Designing a minibinder against a Flavobacterium DUF4844 protein

A protein surface that mixes acidic side chains with oily and aromatic ones poses a double problem: a binder has to cover the nonpolar groups without stranding charges away from water. Here a 74-residue minibinder faces such a surface on a DUF4844 domain-containing protein from Flavobacterium.

Target sequence: MSKKEDLIIKLLELKSGCKFERNESLFYSGISDNALKMHLNKLLNNSIDDFIFKIKNGADKIEFQKLIEKGVNQFNSFNLDTEERERICLYYEEIMDIIKLESSDGILNKWMYGFDF

Starting binder: REKVRRIHEARGLTGAFSERVLGPHVMRVRMLRFRLYELEEAGASEEEIEAVMREYEAAHREVKRLMEEARRRQ

Predicted starting complex, target first:
Amino acid sequence: MSKKEDLIIKLLELKSGCKFERNESLFYSGISDNALKMHLNKLLNNSIDDFIFKIKNGADKIEFQKLIEKGVNQFNSFNLDTEERERICLYYEEIMDIIKLESSDGILNKWMYGFDF
Amino acid sequence: REKVRRIHEARGLTGAFSERVLGPHVMRVRMLRFRLYELEEAGASEEEIEAVMREYEAAHREVKRLMEEARRRQ
Repeated sequence: MSKKEDLIIKLLELKSGCKFERNESLFYSGISDNALKMHLNKLLNNSIDDFIFKIKNGADKIEFQKLIEKGVNQFNSFNLDTEERERICLYYEEIMDIIKLESSDGILNKWMYGFDF
Repeated sequence: REKVRRIHEARGLTGAFSERVLGPHVMRVRMLRFRLYELEEAGASEEEIEAVMREYEAAHREVKRLMEEARRRQ
């Protein structure tokens, strides 16, 4: 299995999974509003598709970091609380682990907290 | 959930931290927040909630301290 194919399979597994559900191992209570949950899941899945496209086309580190920024900004209009925003960051960290990206260059921290460190 | 969120804002407990950098410390903060939500839902006493809130505040301060320390080293 090629290196690119392995990453794409793992991203597709993440895309197909049930997301934003209660997860006691992450101490996450889940989203009870099904309409909201479905909407956030769709946005995250669209972002995953962008990563798959970039893998197929040979993206570099900076291009992946820009996709993270584009991805998290999709969620700005929902007035999400801290728990949901943290969960979103964890999903992007899962994507980073899959694609072997070591750092978001502070993009996740800036989006979450308003400052980079 | 609403009461805990309001307390978070009043006590400056907003913001969370990258699990990648601060791992176990962030997980402890999340665990204590989750426990607070469960206690509120169960109708636990104010005394019991406040005891867990004190642990949460301490854990949150520790993560914030570690994040600021890491920030200075950048």

All structures and binding outcomes here are computed predictions, with no measurements behind them. Each variant is built from the best design so far and compared with it. Residues belong to the binder unless marked as the target's.

The starting design has no reliable pose, so its contacts are unknown. After R1->F at the N-terminus and Y37->W in helix 2, how well does it bind?

Result: Probably less well. The pose stays uncertain and offers no explanation, and both edits are dropped.

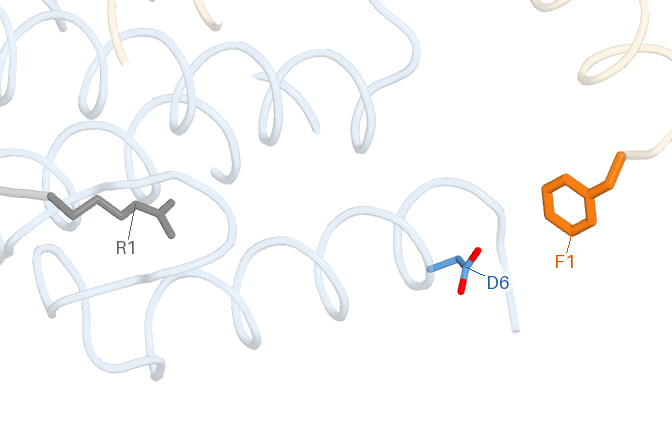
R1->F with target D6, showing the old side chain in gray, the new in orange and target residues in blue. In every panel, a dashed line is a polar contact in that particular model; the description keeps to bonds found in a majority of the models.

Loop residue F17 also has no known partner. How does F17->W change binding?

Result: It erodes predicted binding. The larger ring brings no dependable pose, and F17 stays.

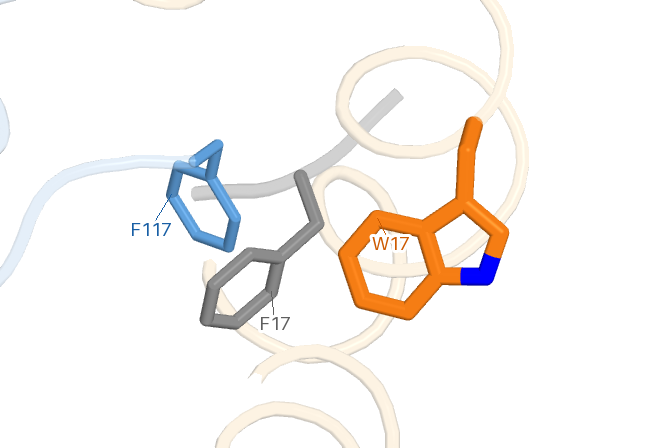
F17->W with target F117.

How is binding affected by A16->L in the loop and Y37->R in helix 2, neither position having established contacts?

Result: Hardly at all, by prediction. The placement remains unresolved, and the starting design stands.

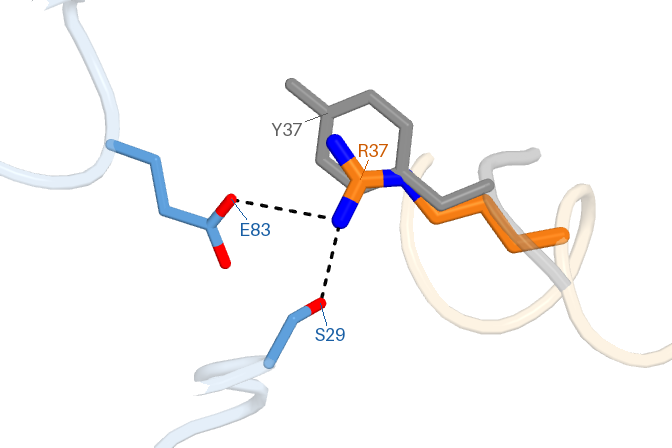
Y37->R with target S29 and E83.

After T14->E and F17->Y, both at loop positions without known contacts, how well does the binder bind?

Result: Probably better, and both edits are carried forward. A credible pose emerges, but neither new residue touches the target consistently, so the contacts do not explain the gain or single out either edit.

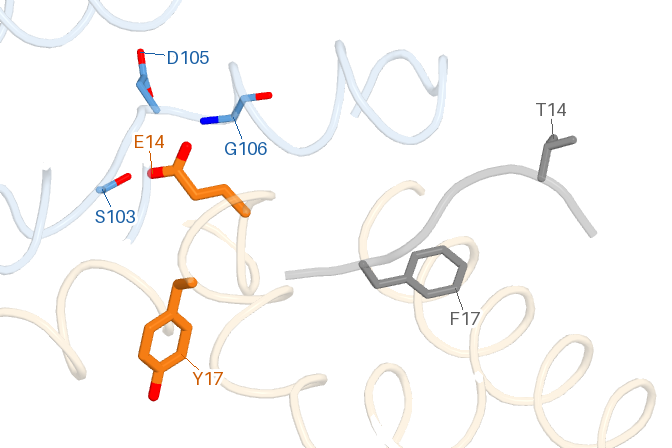
T14->E and F17->Y with target S103, D105 and G106.

Loop residue E19 lies near the like charge of target E93, while F34 in helix 2 rests against target R22, F27 and Y28. How do E19->F and F34->S change binding?

Result: They sharply erode predicted binding and are dropped. The pose becomes uncertain. Losing the aromatic packing of F34 is a plausible cause, though that edit is not tested alone.

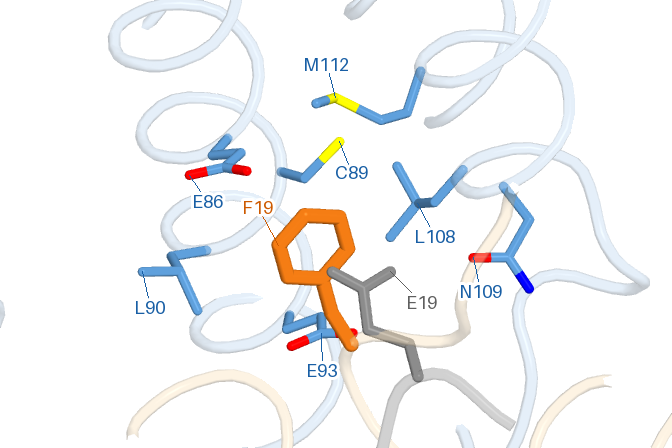
E19->F with target residues including L90, E93 and L108.

E14 has no lasting contact, while R33 in helix 2 lies against target E83 and forms a salt bridge with target E86. How is binding affected by E14->D and R33->M?

Result: Very negatively, by prediction, and neither is kept. No reliable pose remains. Methionine cannot form the salt bridge, but shortening E14 may also matter.

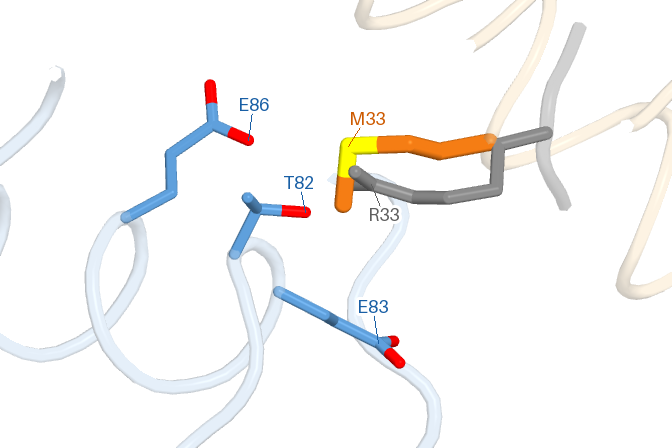
R33->M with target T82, E83 and E86.

Neither H8 in helix 1 nor E14 touches the target consistently. After H8->Y and E14->D, how well does the binder bind?

Result: Probably far less well, so both are discarded. The pose is again unresolved. The recurrence of E14->D casts suspicion on it without isolating its effect.

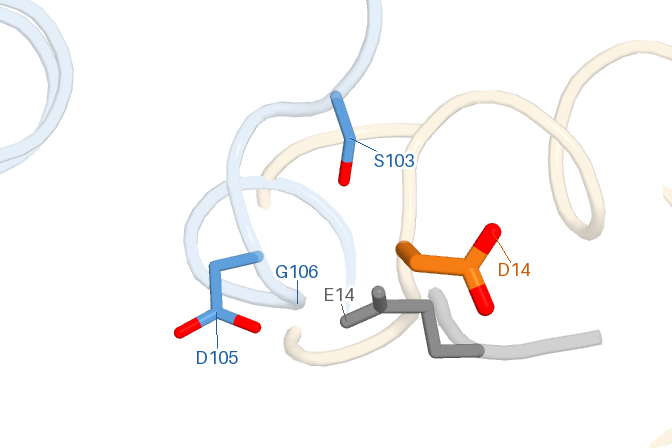
E14->D, overlaid on the earlier pose, with target S103, D105 and G106.

How does E14->N alone, at that same partnerless loop position, change binding?

Result: It weakens predicted binding, leaves the pose uncertain and is dropped. Asparagine and aspartate are both shorter than glutamate, so reach may matter, although no contact shows why.

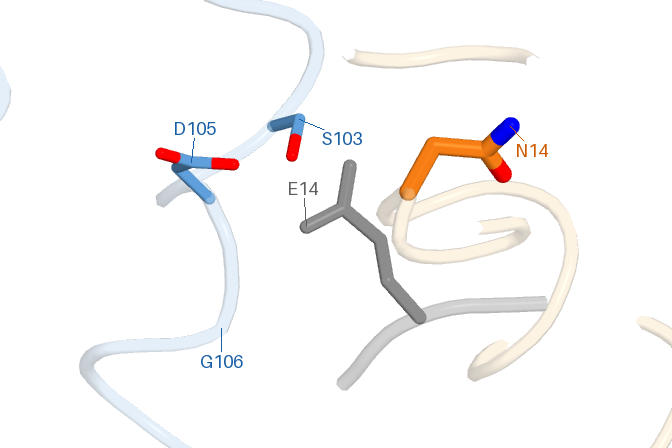
E14->N, overlaid on the earlier pose, with target S103, D105 and G106.

Loop residue S18 grazes target N109, and R30 in helix 2 leans on target F27 while pairing with target E86. How is binding affected by S18->A and R30->D?

Result: Predicted binding suffers badly, and neither is kept. The binder has no dependable placement. Aspartate would turn attraction to target E86 into repulsion, though S18->A may contribute.

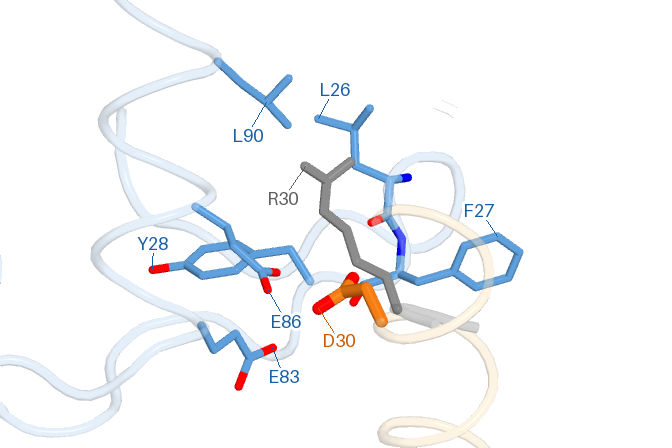
R30->D, overlaid on the earlier pose, with target residues including F27, E83 and E86.

E19 sits close to the negative charge of target E93. After E19->T, how well does the binder bind?

Result: Probably less well, and E19 stays. The pose becomes unreliable. Removing an apparent repulsion does not help, which the contacts leave unexplained.

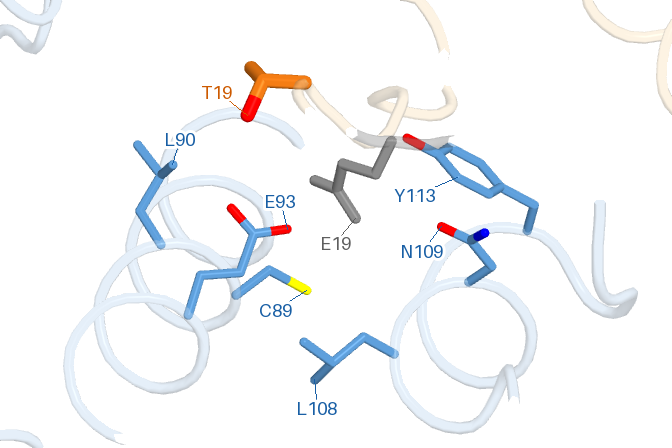
E19->T with target residues including E93, L108 and N109.

R5 in helix 1 has no persistent target partner. How does R5->K change binding?

Result: It boosts predicted binding and is carried forward. K5 lies against target D81 and forms a salt bridge with it, while F34 gains contact with target E24 and A70 with target F117. Since the charge is unchanged, lysine's shape probably suits this spot better.

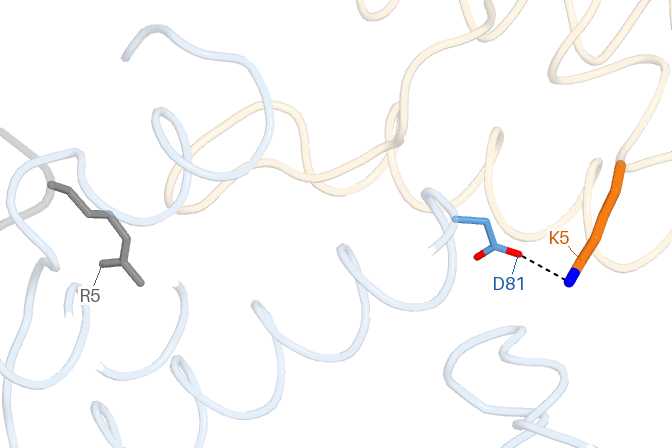
R5->K with target D81.

M67 in helix 3 nestles against target Y113 and F117. How is binding affected by M67->I?

Result: It isn't, really, by prediction, so M67 stays. Isoleucine keeps those contacts and adds target F115, while Q74 gains a hydrogen bond to the backbone of target D116. This aromatic patch seems to accept either nonpolar side chain.

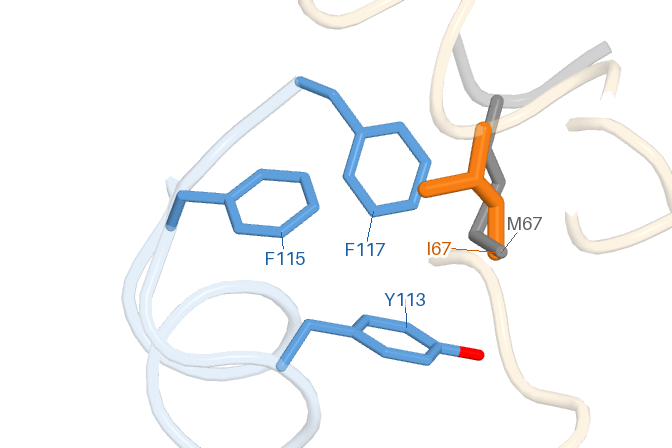
M67->I with target Y113, F115 and F117.

The backbone of loop residue A16 hydrogen-bonds to target E86. After A16->L, how well does the binder bind?

Result: Probably far less well, and the edit is dropped. That bond disappears, as do the G15 backbone bond to target Y113 and the packing of Y17 against target L90. R20 gains a salt bridge with target D97, but the extra bulk seems to disturb the loop.

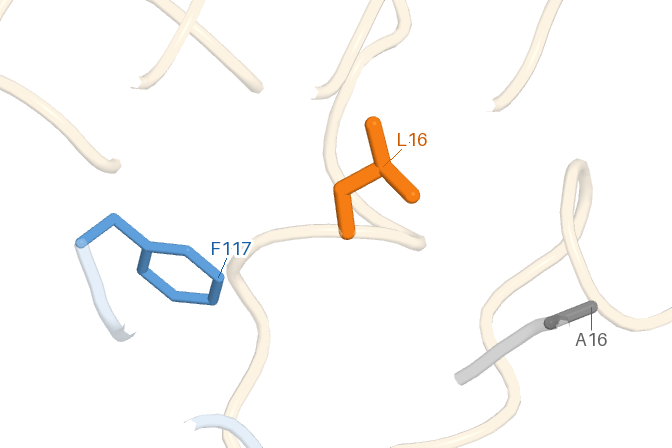
A16->L with target F117.

Loop residue G15 hydrogen-bonds through its backbone to target Y113, and R71 in helix 3 rests on target F115. How do G15->V and R71->L change binding?

Result: They greatly erode predicted binding and are discarded. L71 touches target F115 and F117, but V15 holds no contact, A16 loses its bond to target E86, and Y17 leaves target L90 and E93. The loop may need glycine's flexibility, though the edits are not separated.

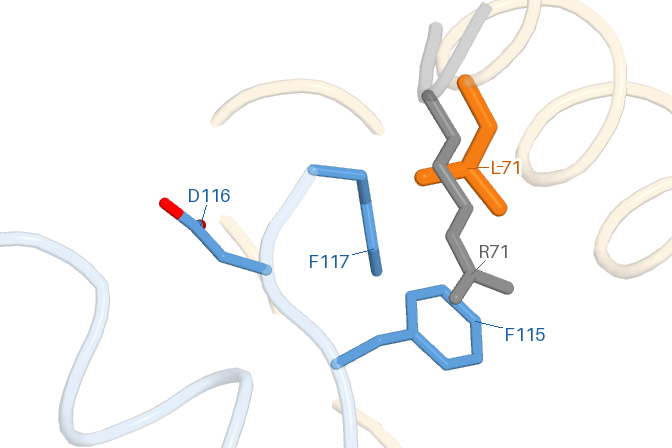
R71->L with target F115, D116 and F117.

H8 in helix 1 only brushes target T82. How is binding affected by H8->M?

Result: Very positively, by prediction, and the edit is carried forward. M8 itself makes no lasting target contact. E14 gains a hydrogen bond to target T82, Y17 settles against target E86 and R30 against target F27, while G15 loses its bond to target Y113. The benefit is probably indirect, perhaps through how helix 1 and the loop sit.

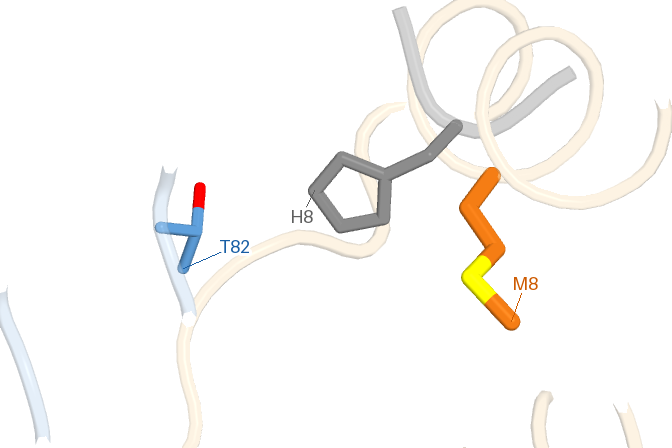
H8->M with target T82.

With M8 in place, the A16 backbone still bonds to target E86. After A16->L in this setting, how well does the binder bind?

Result: Probably far less well, so A16 stays. The backbone bond survives, and K5, G15 and R30 gain polar contacts with target E83, T82 and E86, respectively. However, E14 loses its bond to target T82 and M67 leaves target F115. Leucine's cost may therefore lie in rearranging other contacts.

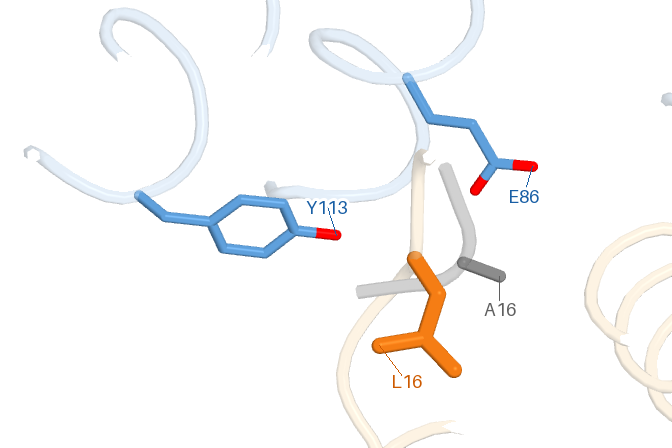
A16->L with target E86 and Y113.

A16 bonds to target E86, and M67 now touches target Y113, F115 and F117. How do A16->L and M67->I together change binding?

Result: They erode predicted binding and are dropped. Both positions keep their contacts, and K5 and G15 gain the same partners as in the previous variant. But R1 loses its salt bridge to target E83, E14 its bond to target T82 and Y17 its contact with target E86, while E9 nears the like charge of target D81. Leucine is again the likelier cause.

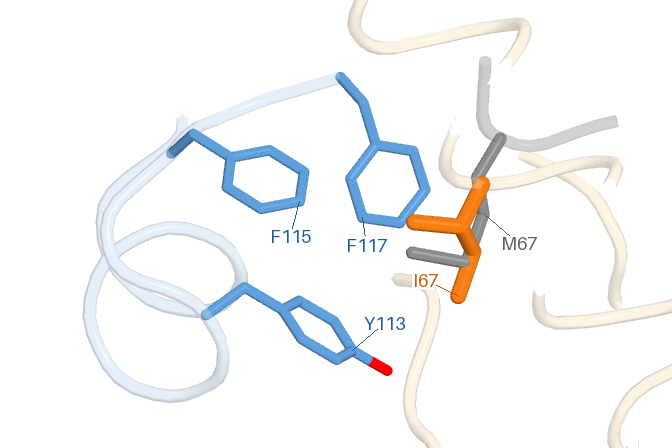
M67->I with target Y113, F115 and F117.

R61 in helix 3 makes no sustained contact with the target. How is binding affected by R61->A?

Result: Very negatively, by prediction, and R61 stays. A61 has no partner either. R30 gains a salt bridge with target E86, but R1, E14 and Y17 lose the same contacts as in the previous variant. No direct contact explains this; R61 may support the binder's own fold.

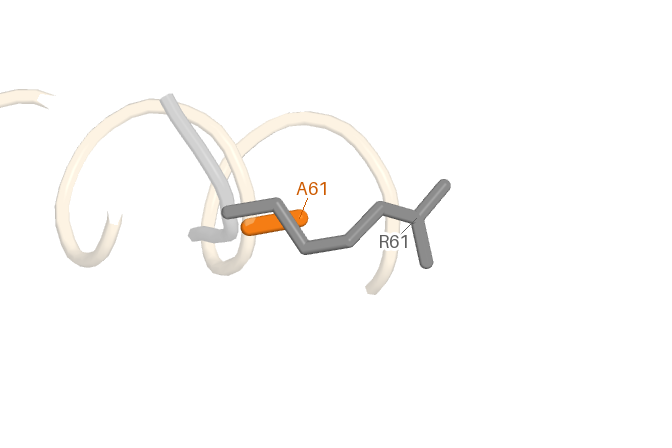
R61->A, with no target residue near enough to draw.

The best design overall carries R5->K, H8->M, T14->E and F17->Y. It has a confidently modelled interface and is predicted to bind far better than the start.

Final binder: REKVKRIMEARGLEGAYSERVLGPHVMRVRMLRFRLYELEEAGASEEEIEAVMREYEAAHREVKRLMEEARRRQ

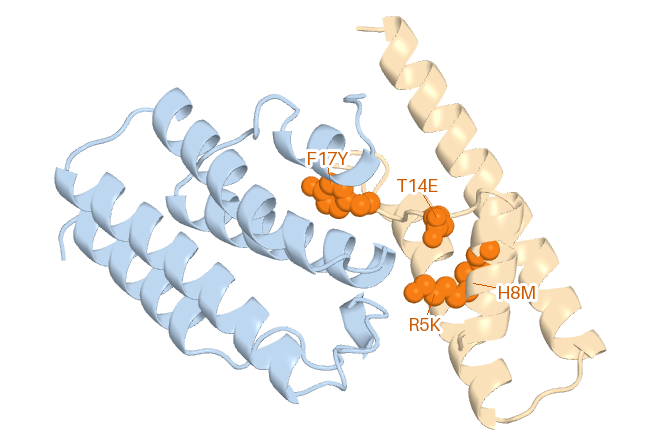
The final complex, with the target pale blue, the binder pale orange and side chains that differ from the start as orange spheres.

The predictions favor positive side chains facing the target's acidic stretch: R1 at target E83, K5 at target D81 and R33 at target E86. They also favor nonpolar cover for its aromatic patches. M27, R30, M31 and F34 gather around target F27, with E38 pairing with target R22 nearby, while M67, A70 and R71 cover the patch of target Y113, F115 and F117. Isoleucine serves about as well as methionine at position 67.

In the loop, the favored pattern is glutamate at 14 to reach target T82, small residues at 15 and 16, and tyrosine at 17, which lies against target C89, L90, L108 and M112 and hydrogen-bonds to target E93. E19 bonds to target S104, and R20 to the backbone of target L101 and E102. M8 and R61 are favored despite lacking steady target contacts. The predictions argue against bulk at 16, shortening E14 or replacing E19 and, less certainly because the edits come in pairs, against enlarging G15 or giving up the ring of F34 or the positive charges of R30 and R33.